The binder covers a helical surface of the ComN-like post-transcriptional regulator from Listeriaceae, where leucine and isoleucine side chains lie among histidines, glutamines and acidic residues. The binder itself is an 85-residue miniprotein that meets this surface with its third and fourth helices. All structures and effects here are computed predictions, with no experiment to confirm them.

Target sequence: MREGFNKECYDQIEPAILIRVEDFQLMGYREIKAEHIWSFLNEVVWKDQENPPLHQRIHDILQMKIASLMDFITMGPPQEAPIEEIIEVLPEGQE

Starting binder: SRVVRELEELLEEVKRRADYNDKHAVRVLELFEELVNAVKNGESDSEIYKIIKEVWKAIRKIKDQSMRQFLTQMLDAFIEVIFVQ

Predicted structure:
Amino acid sequence: MREGFNKECYDQIEPAILIRVEDFQLMGYREIKAEHIWSFLNEVVWKDQENPPLHQRIHDILQMKIASLMDFITMGPPQEAPIEEIIEVLPEGQE
Amino acid sequence: SRVVRELEELLEEVKRRADYNDKHAVRVLELFEELVNAVKNGESDSEIYKIIKEVWKAIRKIKDQSMRQFLTQMLDAFIEVIFVQ
Repeated sequence: MREGFNKECYDQIEPAILIRVEDFQLMGYREIKAEHIWSFLNEVVWKDQENPPLHQRIHDILQMKIASLMDFITMGPPQEAPIEEIIEVLPEGQE
Repeated sequence: SRVVRELEELLEEVKRRADYNDKHAVRVLELFEELVNAVKNGESDSEIYKIIKEVWKAIRKIKDQSMRQFLTQMLDAFIEVIFVQ
């Protein structure tokens, strides 16, 4: 039920999301996709809001800051990436 | 009304700053004019959102990044005046 409701909300605001995707990609953030923005909006911006009206959703999308979005995208589960002891120390005389 | 007056002031700013050499920016201006008229005529929110979707389609065709940003922010201003009062 809530899943289907979110799909209907997405369809109403998709053009605003696509404008922002295109703008961020023009700024050099080619990895940003519509699903990143949608997740950020639902999990952070609208987390404590119960069904904000459509104009508020559009305003939130158009005023979204790239820094906040990128913080969200990089805040996934703790990364299991080991210390980069090999790749990032090349200048230390490995060659 | 105050809403219509504010919308007309926003429209004048678009007319002043739009790039008339870009046919897609001109289309956005025409759509903003249509938006103001829809509000003046008391058209439904559904009809107003139809025009807004056409504005976004036109903005997406603009290649100049600063003009896209200006017109996107103008659309946000129109929406705030129309719906937030």

Each variant is made from, and compared with, the best design so far, called the template.

Tyr49→Ile changes a helix 3 residue that rests against target Leu54 and Ile58 and hydrogen-bonds to the backbone of His55. Predicted affinity is lower. Isoleucine keeps only the Leu54 contact, probably because it is too short to span the same surface.

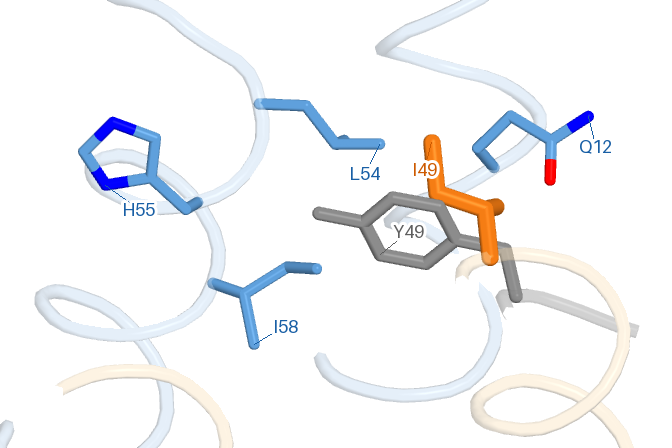
Tyr49→Ile beside target Gln12, Leu54, His55 and Ile58, with the old side chain gray, the new one orange and target residues blue. Throughout, dashed lines are the polar contacts of just the one model drawn; the text goes by what most predictions agree on, which may be fewer bonds.

Tyr49→Val replaces the same ring, which bridges target Leu54, His55 and Ile58, with a smaller branched group. This variant is a poorer predicted binder. Valine also touches only Leu54, suggesting that hydrophobicity without reach is not enough.

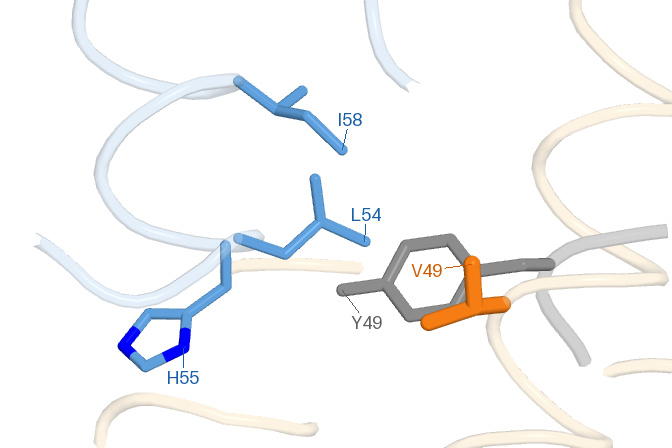
Tyr49→Val with target Leu54, His55 and Ile58.

On helix 4, Asp76→Asn neutralizes a carboxylate that hydrogen-bonds to target His59 and Gln63 and lies against Leu62. The mutation is predicted to weaken binding greatly, and the binder can no longer be placed reliably. Asparagine is similar in size but swaps an acceptor oxygen for a donor NH2, so the charge or the hydrogen-bonding pattern likely matters.

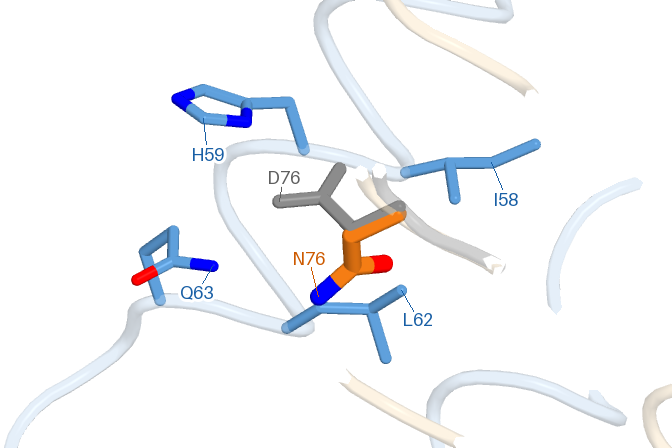
Asp76→Asn laid onto the template's pose, near target Ile58, His59, Leu62 and Gln63.

One turn along, Glu80→Gln makes an amide of an acid that touches and hydrogen-bonds to target His59. Predicted affinity is higher, and this becomes the template. Gln80 stays against His59 and bonds to the target's His55 backbone, plausibly because an amide can donate to a carbonyl where a carboxylate cannot. Elsewhere, binder Gln73 gains a bond to the target's Leu62 backbone and binder Val84 meets His55, while Tyr49 loses its backbone bond.

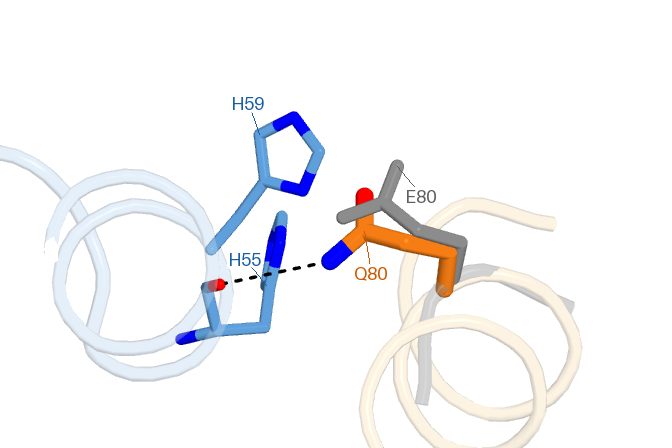
Glu80→Gln with target His55 and His59.

Asp76→Ser puts a small hydroxyl in place of the acid bonded to target His59 and Gln63. The result is a much poorer predicted binder. It docks differently, with Ser76 bonding to target Asp23, so serine appears unable to maintain the original links.

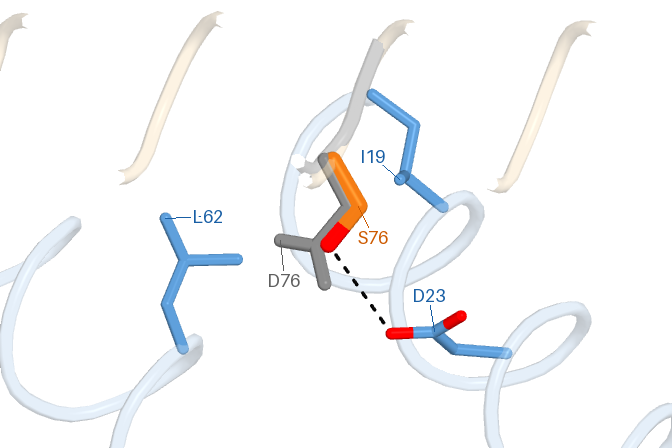
Asp76→Ser near target Ile19, Asp23 and Leu62, with the template laid onto the variant's pose.

Asp76→Asn, now alongside Gln80, again alters the partner of target His59 and Gln63. Predicted affinity is far lower. The binder shifts and Asn76 ends up against target Ile19, so Gln80 does not seem to make up for the missing carboxylate.

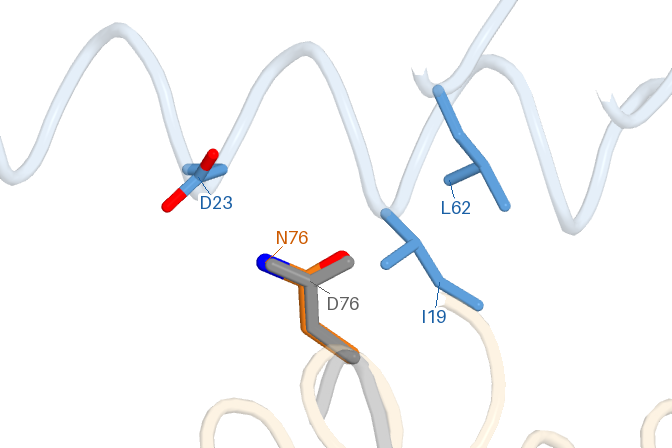
Asp76→Asn near target Ile19, Asp23 and Leu62, with the template laid onto the variant's pose.

Gln73→Asn shortens a helix 4 side chain that hydrogen-bonds to target Gln63 and the Leu62 backbone. This is predicted to weaken binding. Asn73 only grazes Gln63, presumably because losing a methylene pulls the amide out of range.

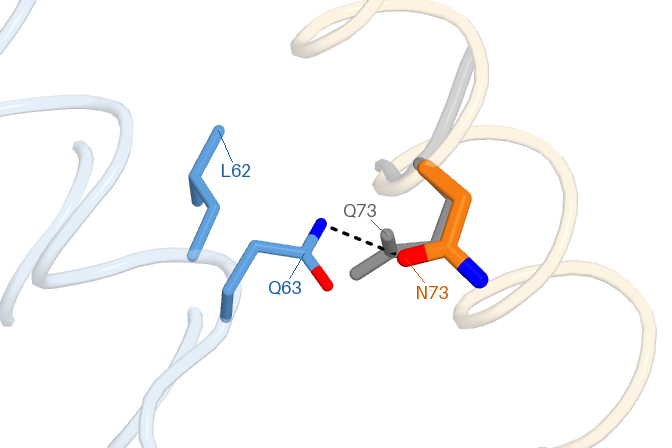
Gln73→Asn with target Leu62 and Gln63.

Near the end of helix 4, Phe83→Met exchanges a ring that leans on target His55 for a flexible chain. Predicted affinity is about the same, and the template keeps phenylalanine. Methionine covers His55 too, which suggests that the contact need not be aromatic. Binder Tyr49 also picks up a bond to the target's Gln12 backbone.

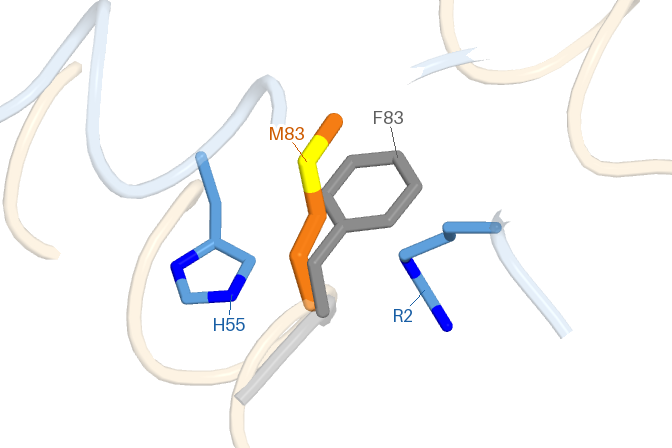
Phe83→Met with target Arg2 and His55.

Gln73→Tyr installs a ring where the amide bonds to target Leu62 and Gln63. Predicted affinity is much lower. Tyrosine makes only glancing contact with either. Together with the asparagine result, this points to a need for both glutamine's length and its hydrogen-bonding geometry.

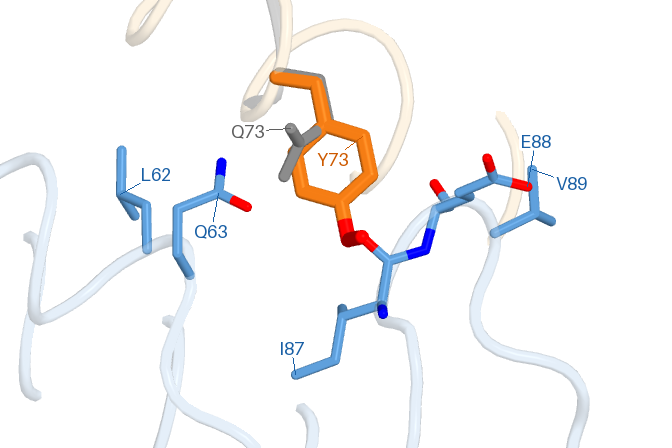
Gln73→Tyr near target Leu62, Gln63, Ile87, Glu88 and Val89, with the template laid onto the variant's pose.

Ile79→Thr makes a helix 4 residue that sits against target His55 and Ile58 smaller and more polar. The variant is a far poorer predicted binder. Thr79 holds no lasting contact, and binder Gln73 loses its bond to the target backbone. The likely cause is the loss of nonpolar bulk that seats this helix.

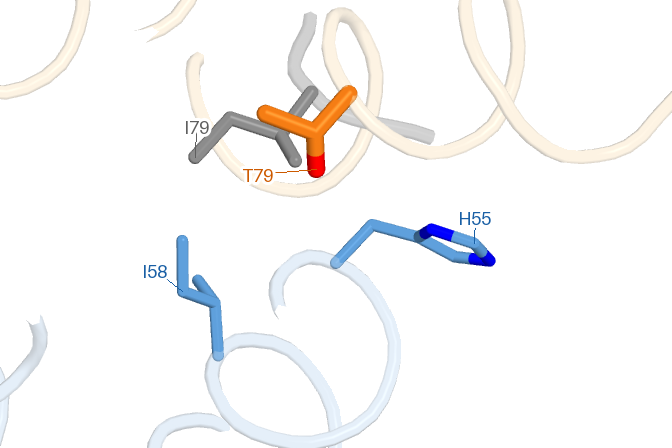
Ile79→Thr with target His55 and Ile58.

Phe83→Tyr adds a hydroxyl to the ring over target His55. Predicted binding is essentially unchanged, so the mutation is not carried forward. The ring still meets His55, and binder Tyr49 again gains a bond to the target's Gln12 backbone. The hydroxyl seems to add little.

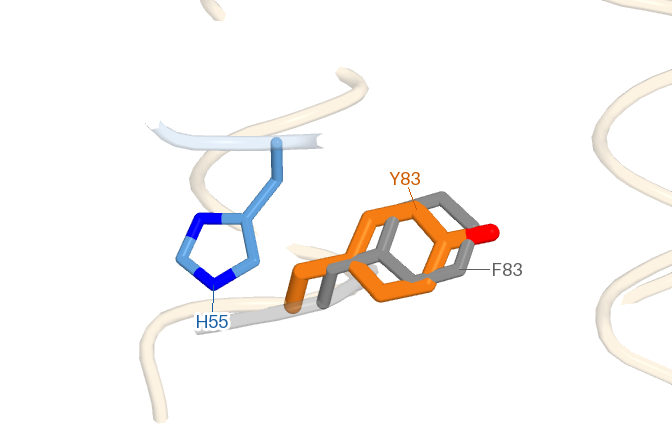
Phe83→Tyr with target His55.

On helix 3, Arg60→Ile replaces a side chain that lies along target Leu18 and Ile19 and forms a salt bridge with Glu22. It is predicted to weaken binding sharply. Isoleucine keeps both hydrophobic contacts, which implicates the lost salt bridge, although binder Gln73 also loses its backbone bond and Val84 its contact with target His55.

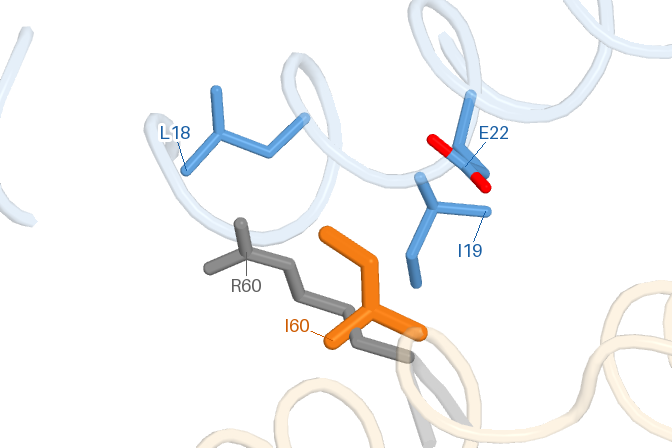
Arg60→Ile with target Leu18, Ile19 and Glu22.

Asp76→Pro substitutes a cyclic residue for the acid facing target His59 and Gln63. Predicted affinity is far lower, and no dependable binding arrangement emerges. Proline cannot make the side-chain hydrogen bonds and may also distort helix 4.

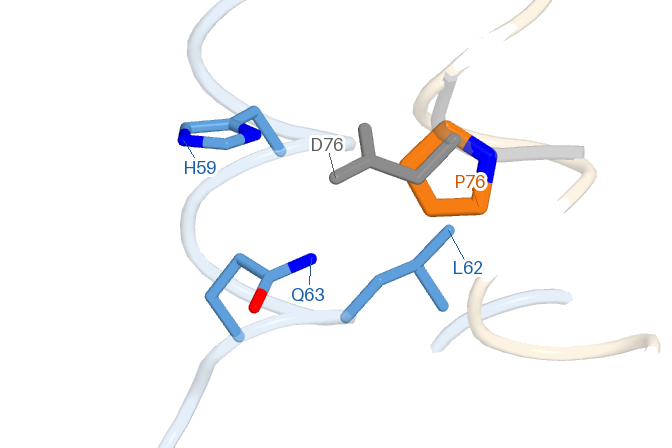
Asp76→Pro laid onto the template's pose, near target His59, Leu62 and Gln63.

Ile52→Val trims a helix 3 residue that has no consistent contact with the target. This gives a better predicted binder and the new template. Val52 merely brushes target Gln12, and binder Tyr49 regains its bond to the target's His55 backbone. The helix may settle a little differently, but valine's own contacts do not explain the gain.

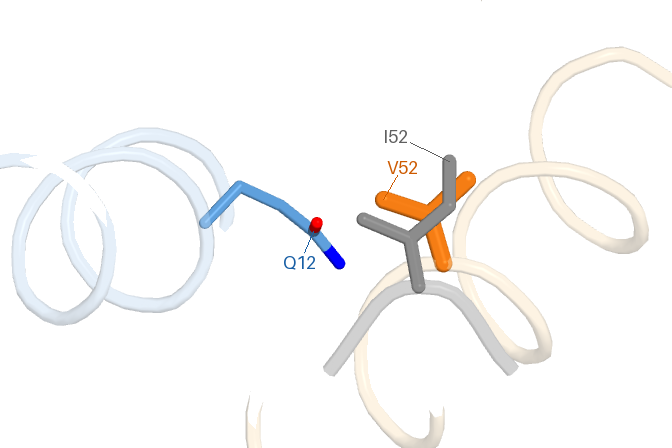
Ile52→Val with target Gln12.

With Val52 and Gln80 both present, Asp76→Asn once more removes the charge beside target His59 and Gln63. The variant is a much poorer predicted binder. It adopts another pose, with Asn76 only skimming target Asp23 and Leu62. The same outcome on three templates argues that the carboxylate itself is needed.

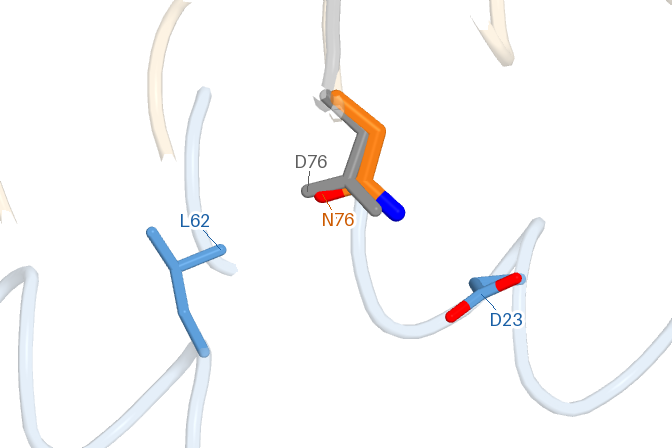
Asp76→Asn near target Asp23 and Leu62, with the template laid onto the variant's pose.

Trp56→Leu shrinks a large helix 3 side chain that spreads across target Pro15, Ala16, Ile19, Ile58 and Leu62. The mutation is predicted to strengthen binding and joins the template. Leucine retains Pro15, Ala16 and Ile19, while binder Lys53 and Lys57 now reach target Pro15 and Tyr49 settles against target His55. On helix 4, Gln73 and Gln80 lose their bonds to the target backbone, and Asp76 leaves target Leu62. Perhaps the smaller residue lets helix 3 sit closer, outweighing those losses.

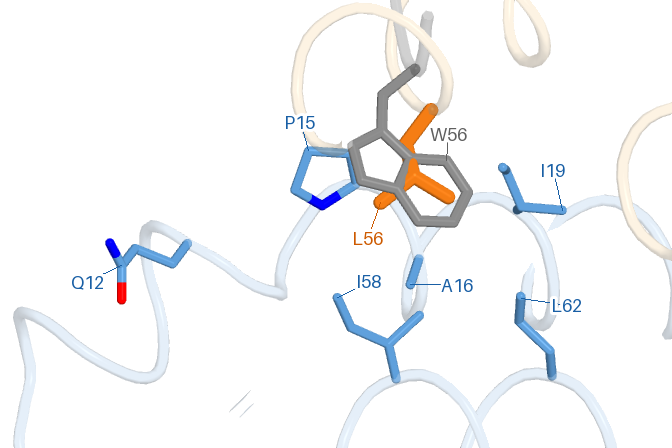
Trp56→Leu with target Gln12, Pro15, Ala16, Ile19, Ile58 and Leu62.

Tyr49→His puts a smaller ring where tyrosine now touches target Leu54 and His55 and bonds to the latter's backbone. Predicted affinity holds about level, and tyrosine stays. Histidine touches both residues without the hydrogen bond, so that bond looks dispensable in this template.

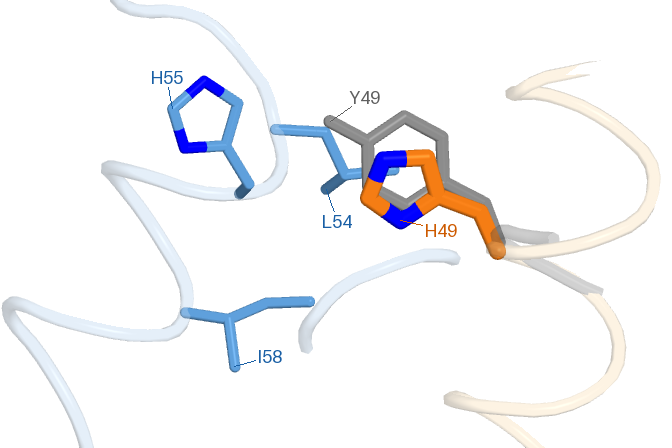
Tyr49→His with target Leu54, His55 and Ile58.

Tyr49→Leu sets an aliphatic side chain in the ring's place against target Leu54 and His55. It makes little difference to predicted binding, and the template is unchanged. Leucine keeps both neighbors, though binder Lys53 slips off target Pro15. A ring is apparently unnecessary here.

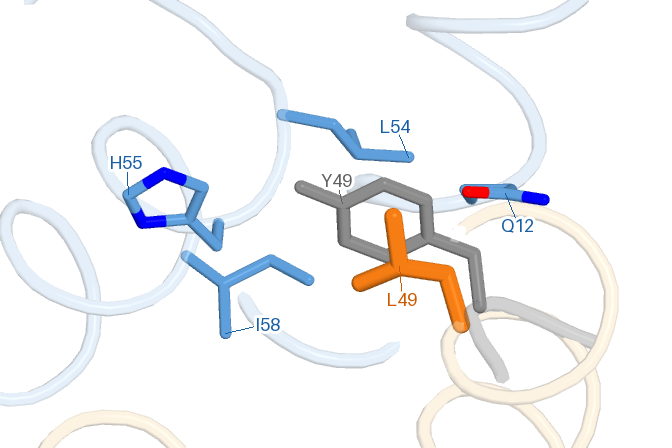
Tyr49→Leu with target Gln12, Leu54, His55 and Ile58.

Tyr49→Val, this time with Leu56 present, shortens the residue covering target Leu54 and His55. Predicted affinity is lower. Valine reaches only Leu54, and binder Lys53 and Arg60 lose contact with target Pro15. Across the variants at this position, reaching His55 seems to separate the tolerated histidine and leucine from the β-branched isoleucine and valine.

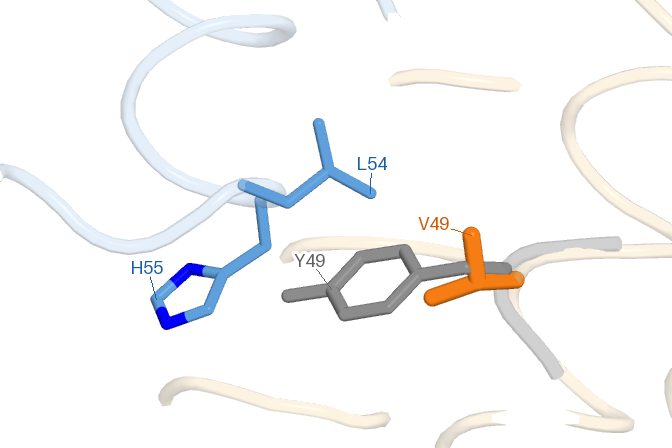
Tyr49→Val with target Leu54 and His55.

The best design overall carries Ile52→Val/Trp56→Leu/Glu80→Gln. It is a far better predicted binder than the start, and its interface is modelled with confidence.

Final binder: SRVVRELEELLEEVKRRADYNDKHAVRVLELFEELVNAVKNGESDSEIYKIVKEVLKAIRKIKDQSMRQFLTQMLDAFIQVIFVQ

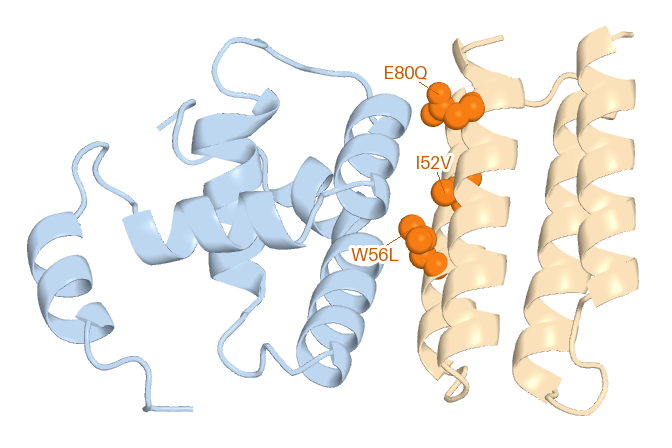
The whole final complex, with the target pale blue, the binder pale orange and the side chains from Ile52→Val/Trp56→Leu/Glu80→Gln as orange spheres.

On the binder's helix 4, the predictions favor an aspartate at 76 for target His59 and Gln63, and a hydrophobic residue such as isoleucine at 79 for target His55 and Ile58. Glutamine suits both 73 and 80, which in the final model bond to target Gln63 and His59 respectively. Position 83 accepts phenylalanine, tyrosine or methionine over target His55.

On helix 3, they favor arginine at 60, which combines packing with a salt bridge to target Glu22. Leucine is preferred to tryptophan at 56 and valine to isoleucine at 52, while 49 calls for a side chain that reaches both target Leu54 and His55. Binder Ile59 against target Ile19 and, on helix 4, Arg68 paired with target Glu22 and Asp23 and Thr72 against target Leu62 also line the interface, though no variant tests them.

The largest predicted losses, and so the changes to avoid, come from replacing binder Asp76, even with asparagine, and from putting isoleucine at 60, threonine at 79 or tyrosine at 73. Shortening Gln73 or placing a β-branched residue at 49 carries a smaller but clear predicted cost.